# Tuning a minibinder against a DUF86 protein

Our target was a DUF86 domain-containing protein from Comamonadaceae.

Target sequence: MNELLEHPDELQRMHAVATPAARLRVIKQRLAGTHGETGSTRLVTVVSAVEALARSLVVHSAGRPSSTAEMRHRQFRTSGPVELVEEVLRLRGAKSGLEHFDRDAWELFEVATRYRDLIVHECTSIGPDRHPHLIAATEAVLRGLVELAGLEARPKAVG

Starting binder: SRRRRRSRRMILKSLKMAYKEITKVFSRMVKSSSNGKVSESDITKFKDYVTEAEFLIKELKALQ

The predicted pose of the binder on its target:
């Protein structure tokens, strides 16, 4: 029983120290479980994936001591996905989200984050017709973060 | 301008958090000194948070 009470704090600390590459591996495993789905679960998972990767990229940005990562994680613990992606872009000298990503994809990503919050906090659904576009836009933002951070393992040998 | 104002606000919040950590460690160092010695761990922690604060000040100056 005491283990259950203390485990969330330890798990949060473990995520604070995990590298972006390590976080991405776990994210890919989670995303594989809902591949091709168009429902609320997929939307929540993909938005959460962007949020988790972006937070890790902020926490482990270049030029800062690794020993202060836990403080940075605490600072950004309650930041939303849009704010986190914008901070990644800023730290890496890129333009704003609206300029760095396809404009329509970025705007749909912003909407996706609001719907994720509603699904989670109001225990509701938003109708299946909206999910595919929101999911696709969020996946595009995720891919863009992976590319920006240089986390692609290897380009492939086609051609 | 809104992006720059948001960035400045975020950096200042980060500086405030770094300042709190520096102050906490310093207080512990002062107390430990009265009781015998200052730990190497606290000295290192102090230096690391000073480095973090310097990073944030550099970021703040870049926005100005």
């Amino acid at each position: 029983m005491n283990e259950l009470l203390e485990h969330p704090d330890e798990l949060q600390r473990m995520h604070a120290v995990a590298t972006p590459a390590a976080r991405l591996r776990v994210i890919k495993q989670r995303l594989a479980g809902t591949h091709g789905e168009t429902g609320s679960t997929r939307l929540v998972t993909v938005v959460s994936a962007v949020e988790a990767l972006a937070r890790s990229l902020v926490v482990h940005s270049a030029g800062r001591p690794s020993s202060t990562a836990e403080m940075r994680h605490r600072q950004f613990r309650t930041s939303g996905p849009v704010e986190l992606v914008e901070e990644v872009l800023r730290l890496r000298g890129a333009k704003s989200g609206l300029e760095h990503f396809d404009r329509d994809a970025w705007e749909l990503f912003e909407v996706a984050t609001r719907y994720r919050d509603l699904i989670v906090h109001e225990c509701t659904s938003i109708g299946p017709d909206r999910h595919p576009h929101l999911i696709a836009a969020t996946e595009a933002v995720l891919r863009g973060l992976v590319e920006l951070a240089g986390l692609e393992a290897r380009p492939k040998a086609v051609g | 301008s809104r992006r720059r104002r948001r960035s400045r606000r975020m950096i200042l919040k980060s500086l405030k958090m770094a300042y709190k950590e520096i102050t906490k460690v310093f207080s512990r160092m002062v107390k430990s000194s009265s009781n015998g010695k200052v730990s190497e761990s606290d000295i290192t922690k102090f230096k690391d948070y000073v480095t973090e604060a310097e990073f944030l000040i550099k970021e703040l100056k870049a926005l100005q």

Every structure and outcome here is a computed prediction, and none has been tested at the bench.

## Trial 1: E21→K/D48→P/F55→M

We began with E21→K/D48→P/F55→M, which the model said greatly weakened the interface. On the binder's first helix, E21 had formed a salt bridge with target R74. On its second, D48 had hydrogen-bonded to target S67, and F55 had rested against target G63, R64 and L91. The variant had no reliable pose. Lysine facing arginine and proline within a helix were both suspects, but we could not separate the substitutions.

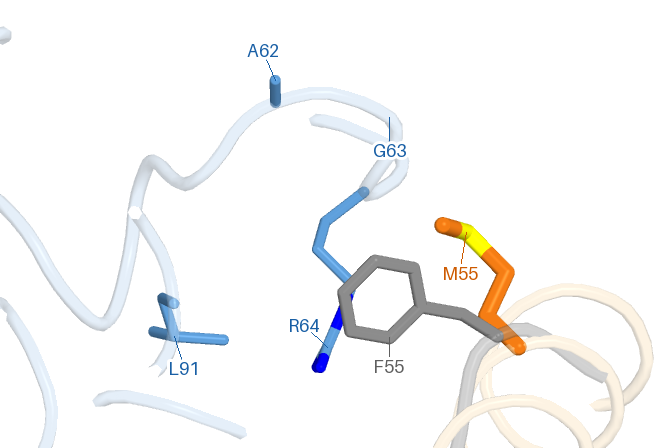
F55→M near target A62, G63, R64 and L91, with the old side chain gray, the new one orange and the target's residues blue. These views use one predicted model apiece and draw its polar contacts as dashes; some don't hold up in repeat predictions, and the text doesn't count them.

## Trial 2: F55→D

As for F55→D, predicted binding was far looser than for the baseline, our best design so far. No convincing pose emerged. You might expect aspartate to suit target R64, but a short, charged side chain probably could not replace the ring's nonpolar packing.

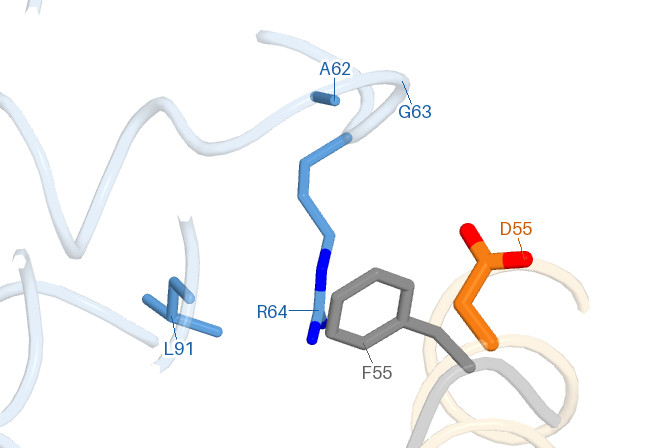
F55→D beside target A62, G63, R64 and L91.

## Trial 3: R3→F

Following R3→F, the target was predicted to be bound less well. Near the start of helix 1, R3 had hydrogen-bonded to the backbone of target A94 and touched S96. A phenyl ring cannot donate that bond, which may have mattered, though the variant's placement was uncertain.

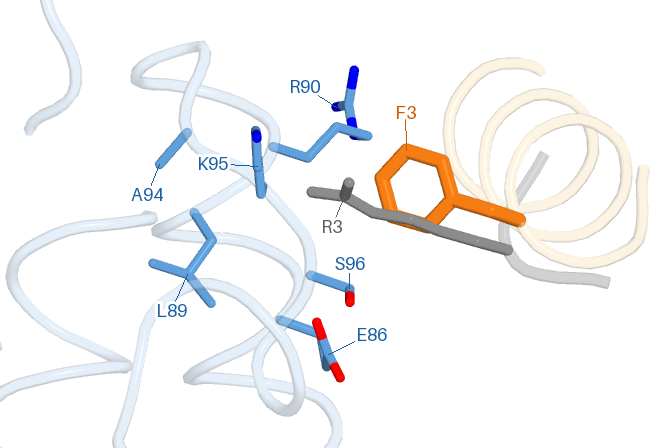
R3→F with target R90, A94, K95 and S96 among its neighbors.

## Trial 4: F55→I

The model said F55→I weakened the interface. Isoleucine kept the position hydrophobic but offered less surface to target G63, R64 and L91. Without a trustworthy pose, we could not tell whether that was the cause.

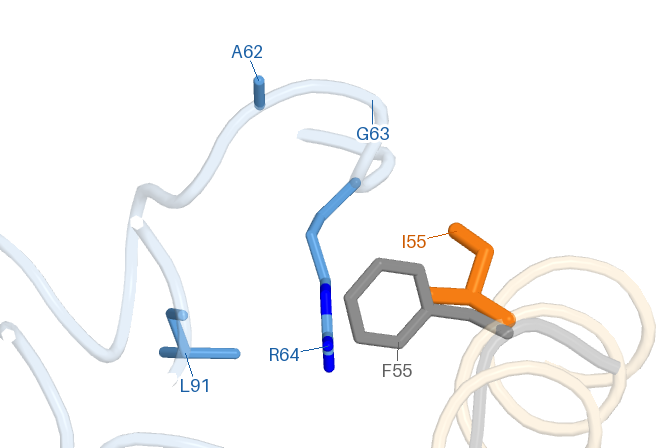
F55→I alongside target A62, G63, R64 and L91.

## Trial 5: S14→A/E21→S

For S14→A/E21→S, the prediction was looser binding. Alanine removed the hydroxyl from S14, which had hydrogen-bonded to target Q75, and serine removed the charge that paired with target R74. Either loss could have contributed, and the model settled on no clear arrangement.

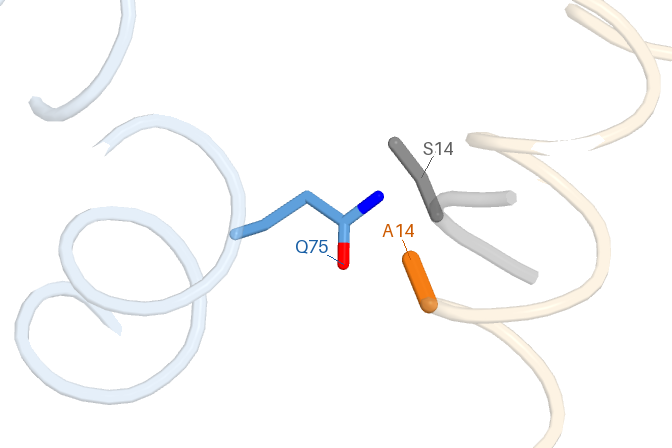
S14→A opposite target Q75.

## Trial 6: M10→I/T44→I/Y49→F

Following M10→I/T44→I/Y49→F, the target was predicted to be bound far better, and this became the baseline. In helix 1, M10 had lain against target F76 and E83. I10 kept F76, met E87 instead of E83, and made a backbone hydrogen bond to target Q75. In helix 2, F49 covered target T68 and M71 just as tyrosine had, so the hydroxyl seemed dispensable. Position 44 made no lasting contact before or after.

Elsewhere, binder E52 gained packing against target R64 and binder E59 gained a salt bridge to it, while binder F55 left target L91. The helices may have seated better, but no single substitution could take the credit.

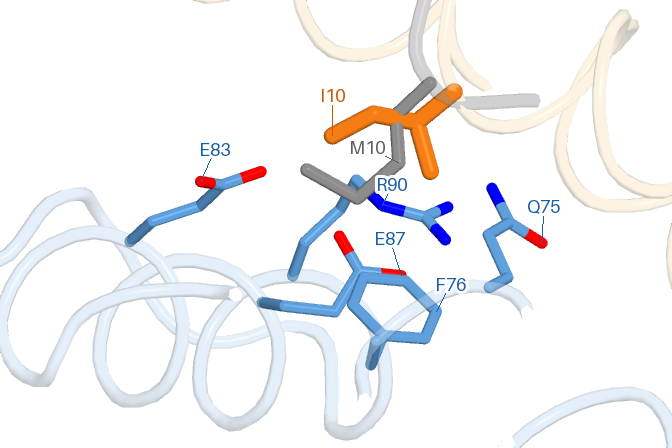
M10→I among target Q75, F76, E83, E87 and R90.

## Trial 7: R3→I/L56→M

The model said R3→I/L56→M weakened the interface severely. R3 had been leaning on target S96, which isoleucine only grazed. In helix 2, L56 had brushed target R64, and methionine merely brushed R64 and M71. Binder K13 also lost its contact with target Q75. These modest shifts did not fully explain so large a drop.

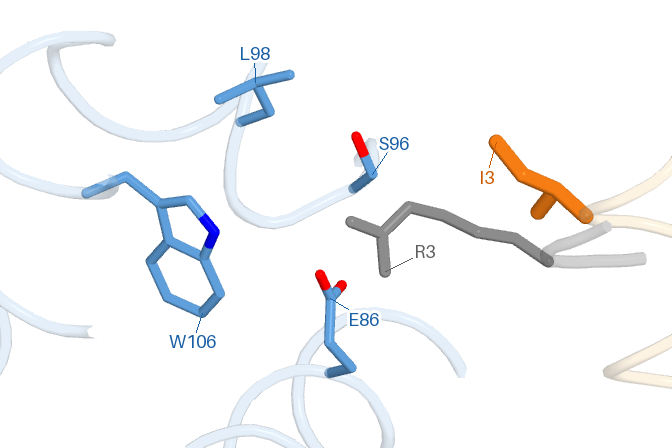
R3→I near target E86, S96, L98 and W106.

## Trial 8: M17→E/F55→L

With M17→E/F55→L, predicted binding was much looser. In helix 1, M17 had spanned target M71 and Q75, whereas glutamate reached only M71. L55 kept target R64 but lost G63. Placing a charge against methionine was a plausible cost, although neither substitution was tried alone.

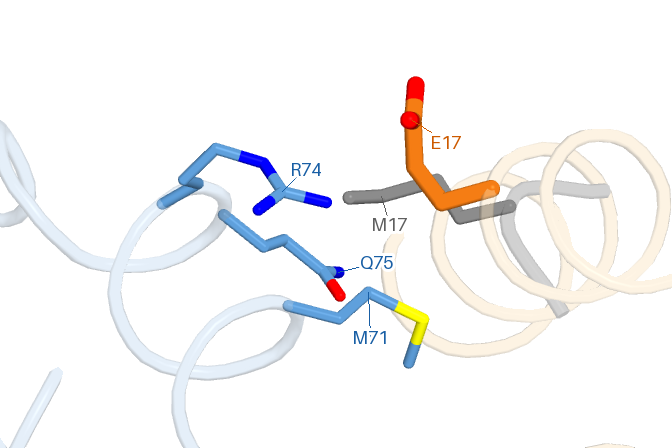
M17→E facing target M71, R74 and Q75.

## Trial 9: S7→A/E21→I

Following S7→A/E21→I, the target was predicted to be bound about as well as before, so the baseline stayed. Position 7, in helix 1, just skimmed target R90 either way. I21 exchanged the salt bridge to target R74 for packing on M71. Binder F55 regained target L91, while binder E52 stopped packing on target R72 and binder E59 lost its bridge to target R64. Perhaps gains offset losses; in this setting, the R74 bridge was not essential.

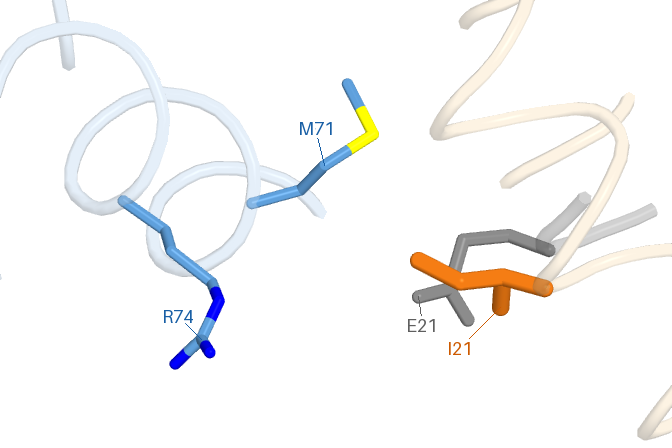
E21→I beside target M71 and R74.

## Trial 10: I11→V/F49→N

The model said I11→V/F49→N badly weakened the interface. I11, in helix 1, had touched target R90, and F49 had covered target T68 and M71. No dependable pose remained. Both replacements were smaller, and asparagine was polar too, so lost hydrophobic surface was a reasonable guess.

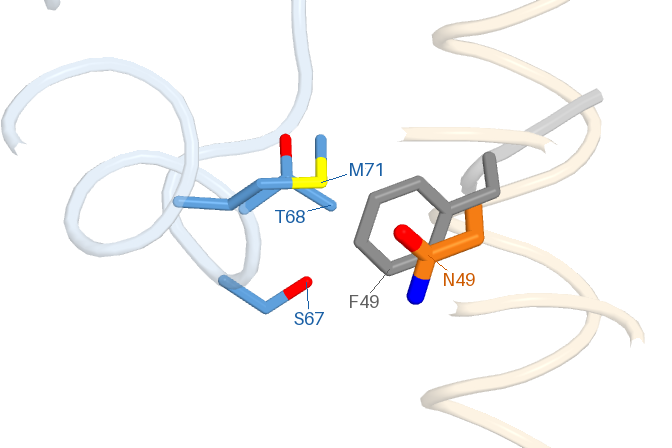
F49→N near target S67, T68 and M71.

## Trial 11: R6→K/D48→Y

Turning to R6→K/D48→Y, we saw far looser predicted binding. R6, in helix 1, had formed a salt bridge with target E83, and D48 had sat against target P65 while hydrogen-bonding to S67. Lysine kept the charge with less reach, and tyrosine may have been too bulky, but the pose was too uncertain to say.

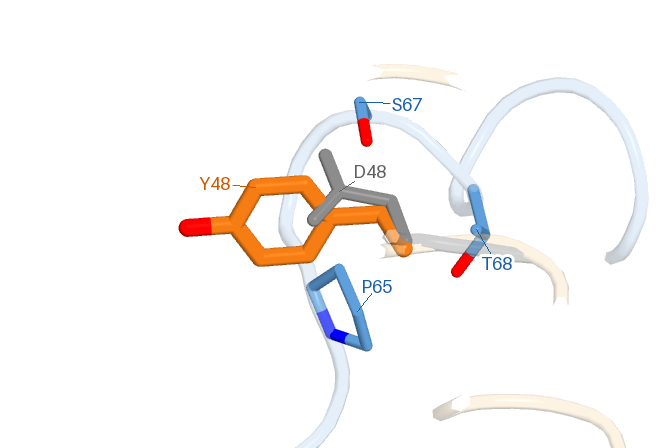
D48→Y by target P65, S67 and T68, with the variant laid onto the earlier design's pose.

## Trial 12: R3→Y/I10→V/E21→R

Following R3→Y/I10→V/E21→R, the target was expected to be bound much worse. Tyrosine replaced the arginine at target S96, valine shortened the side chain against target F76 and E87, and arginine put a like charge opposite target R74. Any of these could have hurt, and the model could not place the variant confidently.

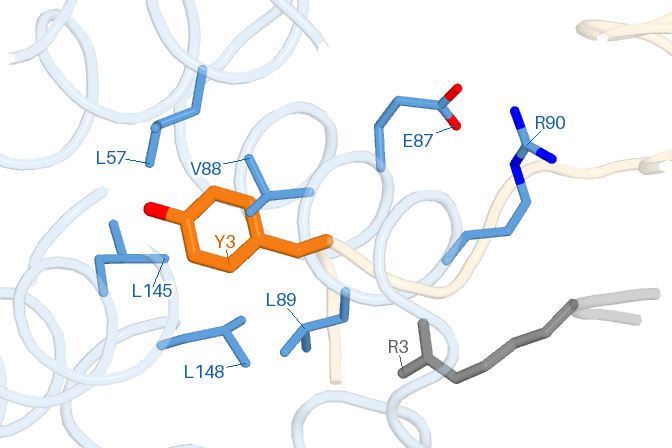
R3→Y near target E87, V88, L89 and R90, with the variant superimposed on the earlier design's pose.

## Trial 13: F55→I

The model said F55→I, made on the current baseline, strengthened the interface, and we carried it forward. I55 kept target R64 but lost G63, and binder E52 stopped packing on target R64 and R72. Those losses did not explain the gain.

Remember that this same substitution had weakened predicted binding in trial 4. The difference in background was M10→I/T44→I/Y49→F, after which the ring no longer touched target L91 and perhaps had less to contribute.

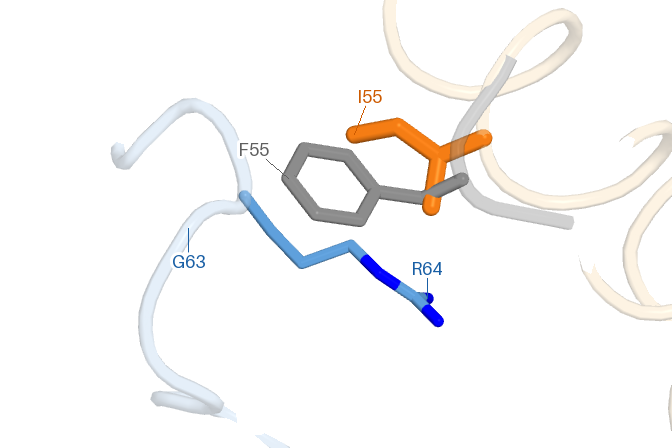
F55→I against target G63 and R64.

## Trial 14: S27→N

As for S27→N, predicted binding was much like the baseline's, which we kept. Neither residue at this helix 1 position held a contact with the target, so swapping small polar side chains presumably mattered little.

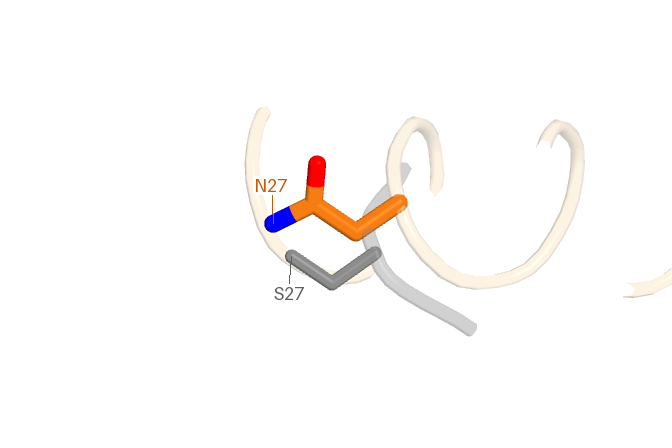
S27→N, with no target residue close enough to draw.

## Trial 15: S7→A/E52→L

Following S7→A/E52→L, the target was predicted to be bound better, giving us a new baseline. In helix 2, E52 had made salt bridges to target R64 and R72 and a hydrogen bond to T68, while touching T68 and M71. Leucine gave up the polar bonds and nestled against R64, T68, M71 and R72. Arginine has a long hydrocarbon stem, and covering it may have paid better than pairing charges, which must shed water.

A7 now rested on target R90, and binder I55 reached target G63. Meanwhile, binder R3, I11 and A18 lost their packing on target S96, R90 and M71, respectively. S7→A had appeared in the neutral trial 9, which hinted at a role for leucine without isolating it.

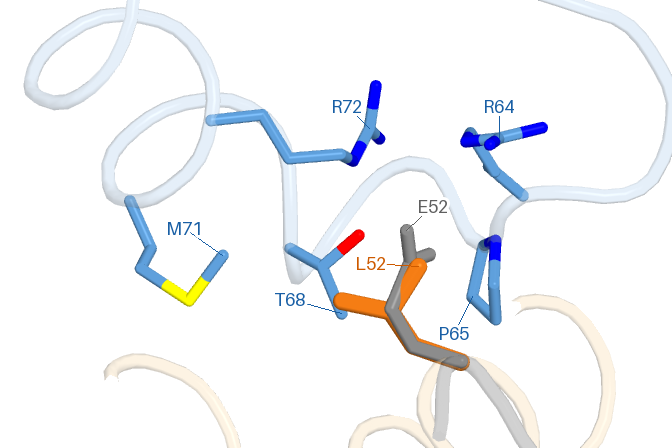
E52→L surrounded by target R64, P65, T68, M71 and R72.

## Trial 16: V50→I

The model said V50→I left the interface about as strong, and the baseline stood. This helix 2 position made no persistent target contact with either side chain, so the extra carbon probably had nothing there to engage.

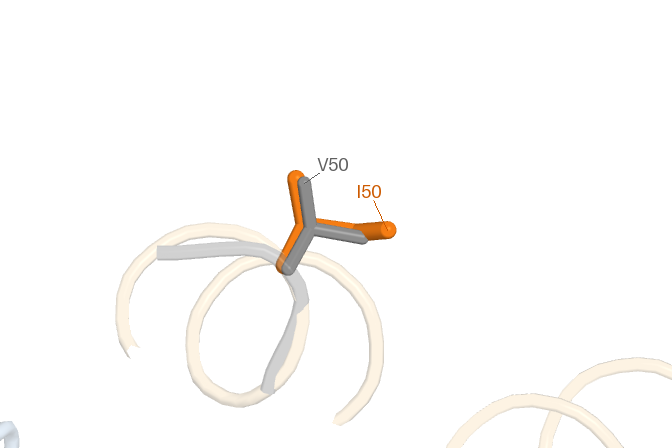
V50→I, with no target residue within drawing distance.

## Trial 17: S14→G

For S14→G, predicted binding was far looser, with no credible pose. Glycine removed the side chain at the hydrogen bond to target Q75, and it also tends to destabilize helices. Together with trial 5, this suggested that the serine mattered.

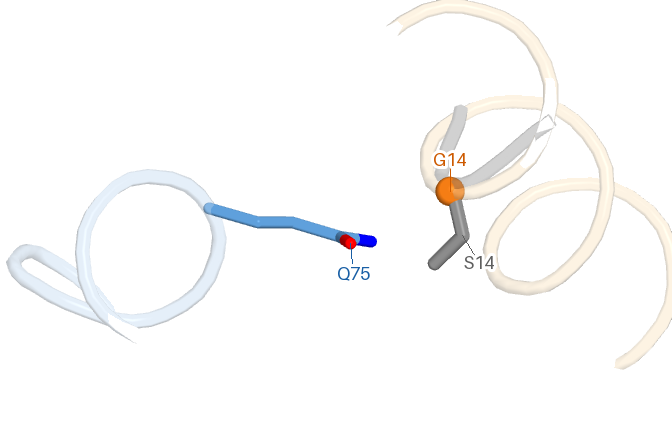
S14→G opposite target Q75, with the variant overlaid on the earlier design's pose.

## The resulting design

The best design came from trial 15 and carried S7→A/M10→I/T44→I/Y49→F/E52→L/F55→I. It was predicted to bind far better than the start, with a confidently modelled interface.

Final binder: SRRRRRARRIILKSLKMAYKEITKVFSRMVKSSSNGKVSESDIIKFKDFVTLAEILIKELKALQ

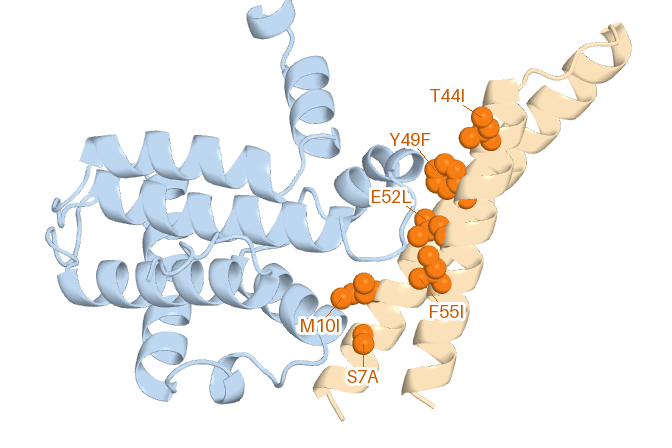
The whole final complex, with the target pale blue, the binder pale orange and side chains that differ from the start as orange spheres.

## What this target wants

So what did the predictions favor? They favored hydrophobic cover around target M71, T68 and the stems of R64 and R72, supplied by binder M17, F49, L52 and I55. Binder I10 against target F76 and A7 against R90 extended that packing. Several of these arrived in combination, and the better side chain at position 55 depended on the background.

They also favored keeping selected polar residues on the binder: S14 at target Q75, D48 at S67, and R3 by the A94 backbone. Binder E59 paired with target R64 and R90 but was never varied. Position 21 took glutamate or, alongside S7→A, isoleucine, while positions 27 and 50 tolerated conservative changes.

The predictions argued against aspartate at binder position 55, glycine at 14 and phenylalanine at 3. More tentatively, because other substitutions came along, they disfavored positive charge at 21, glutamate at 17, asparagine at 49, and proline or tyrosine at 48.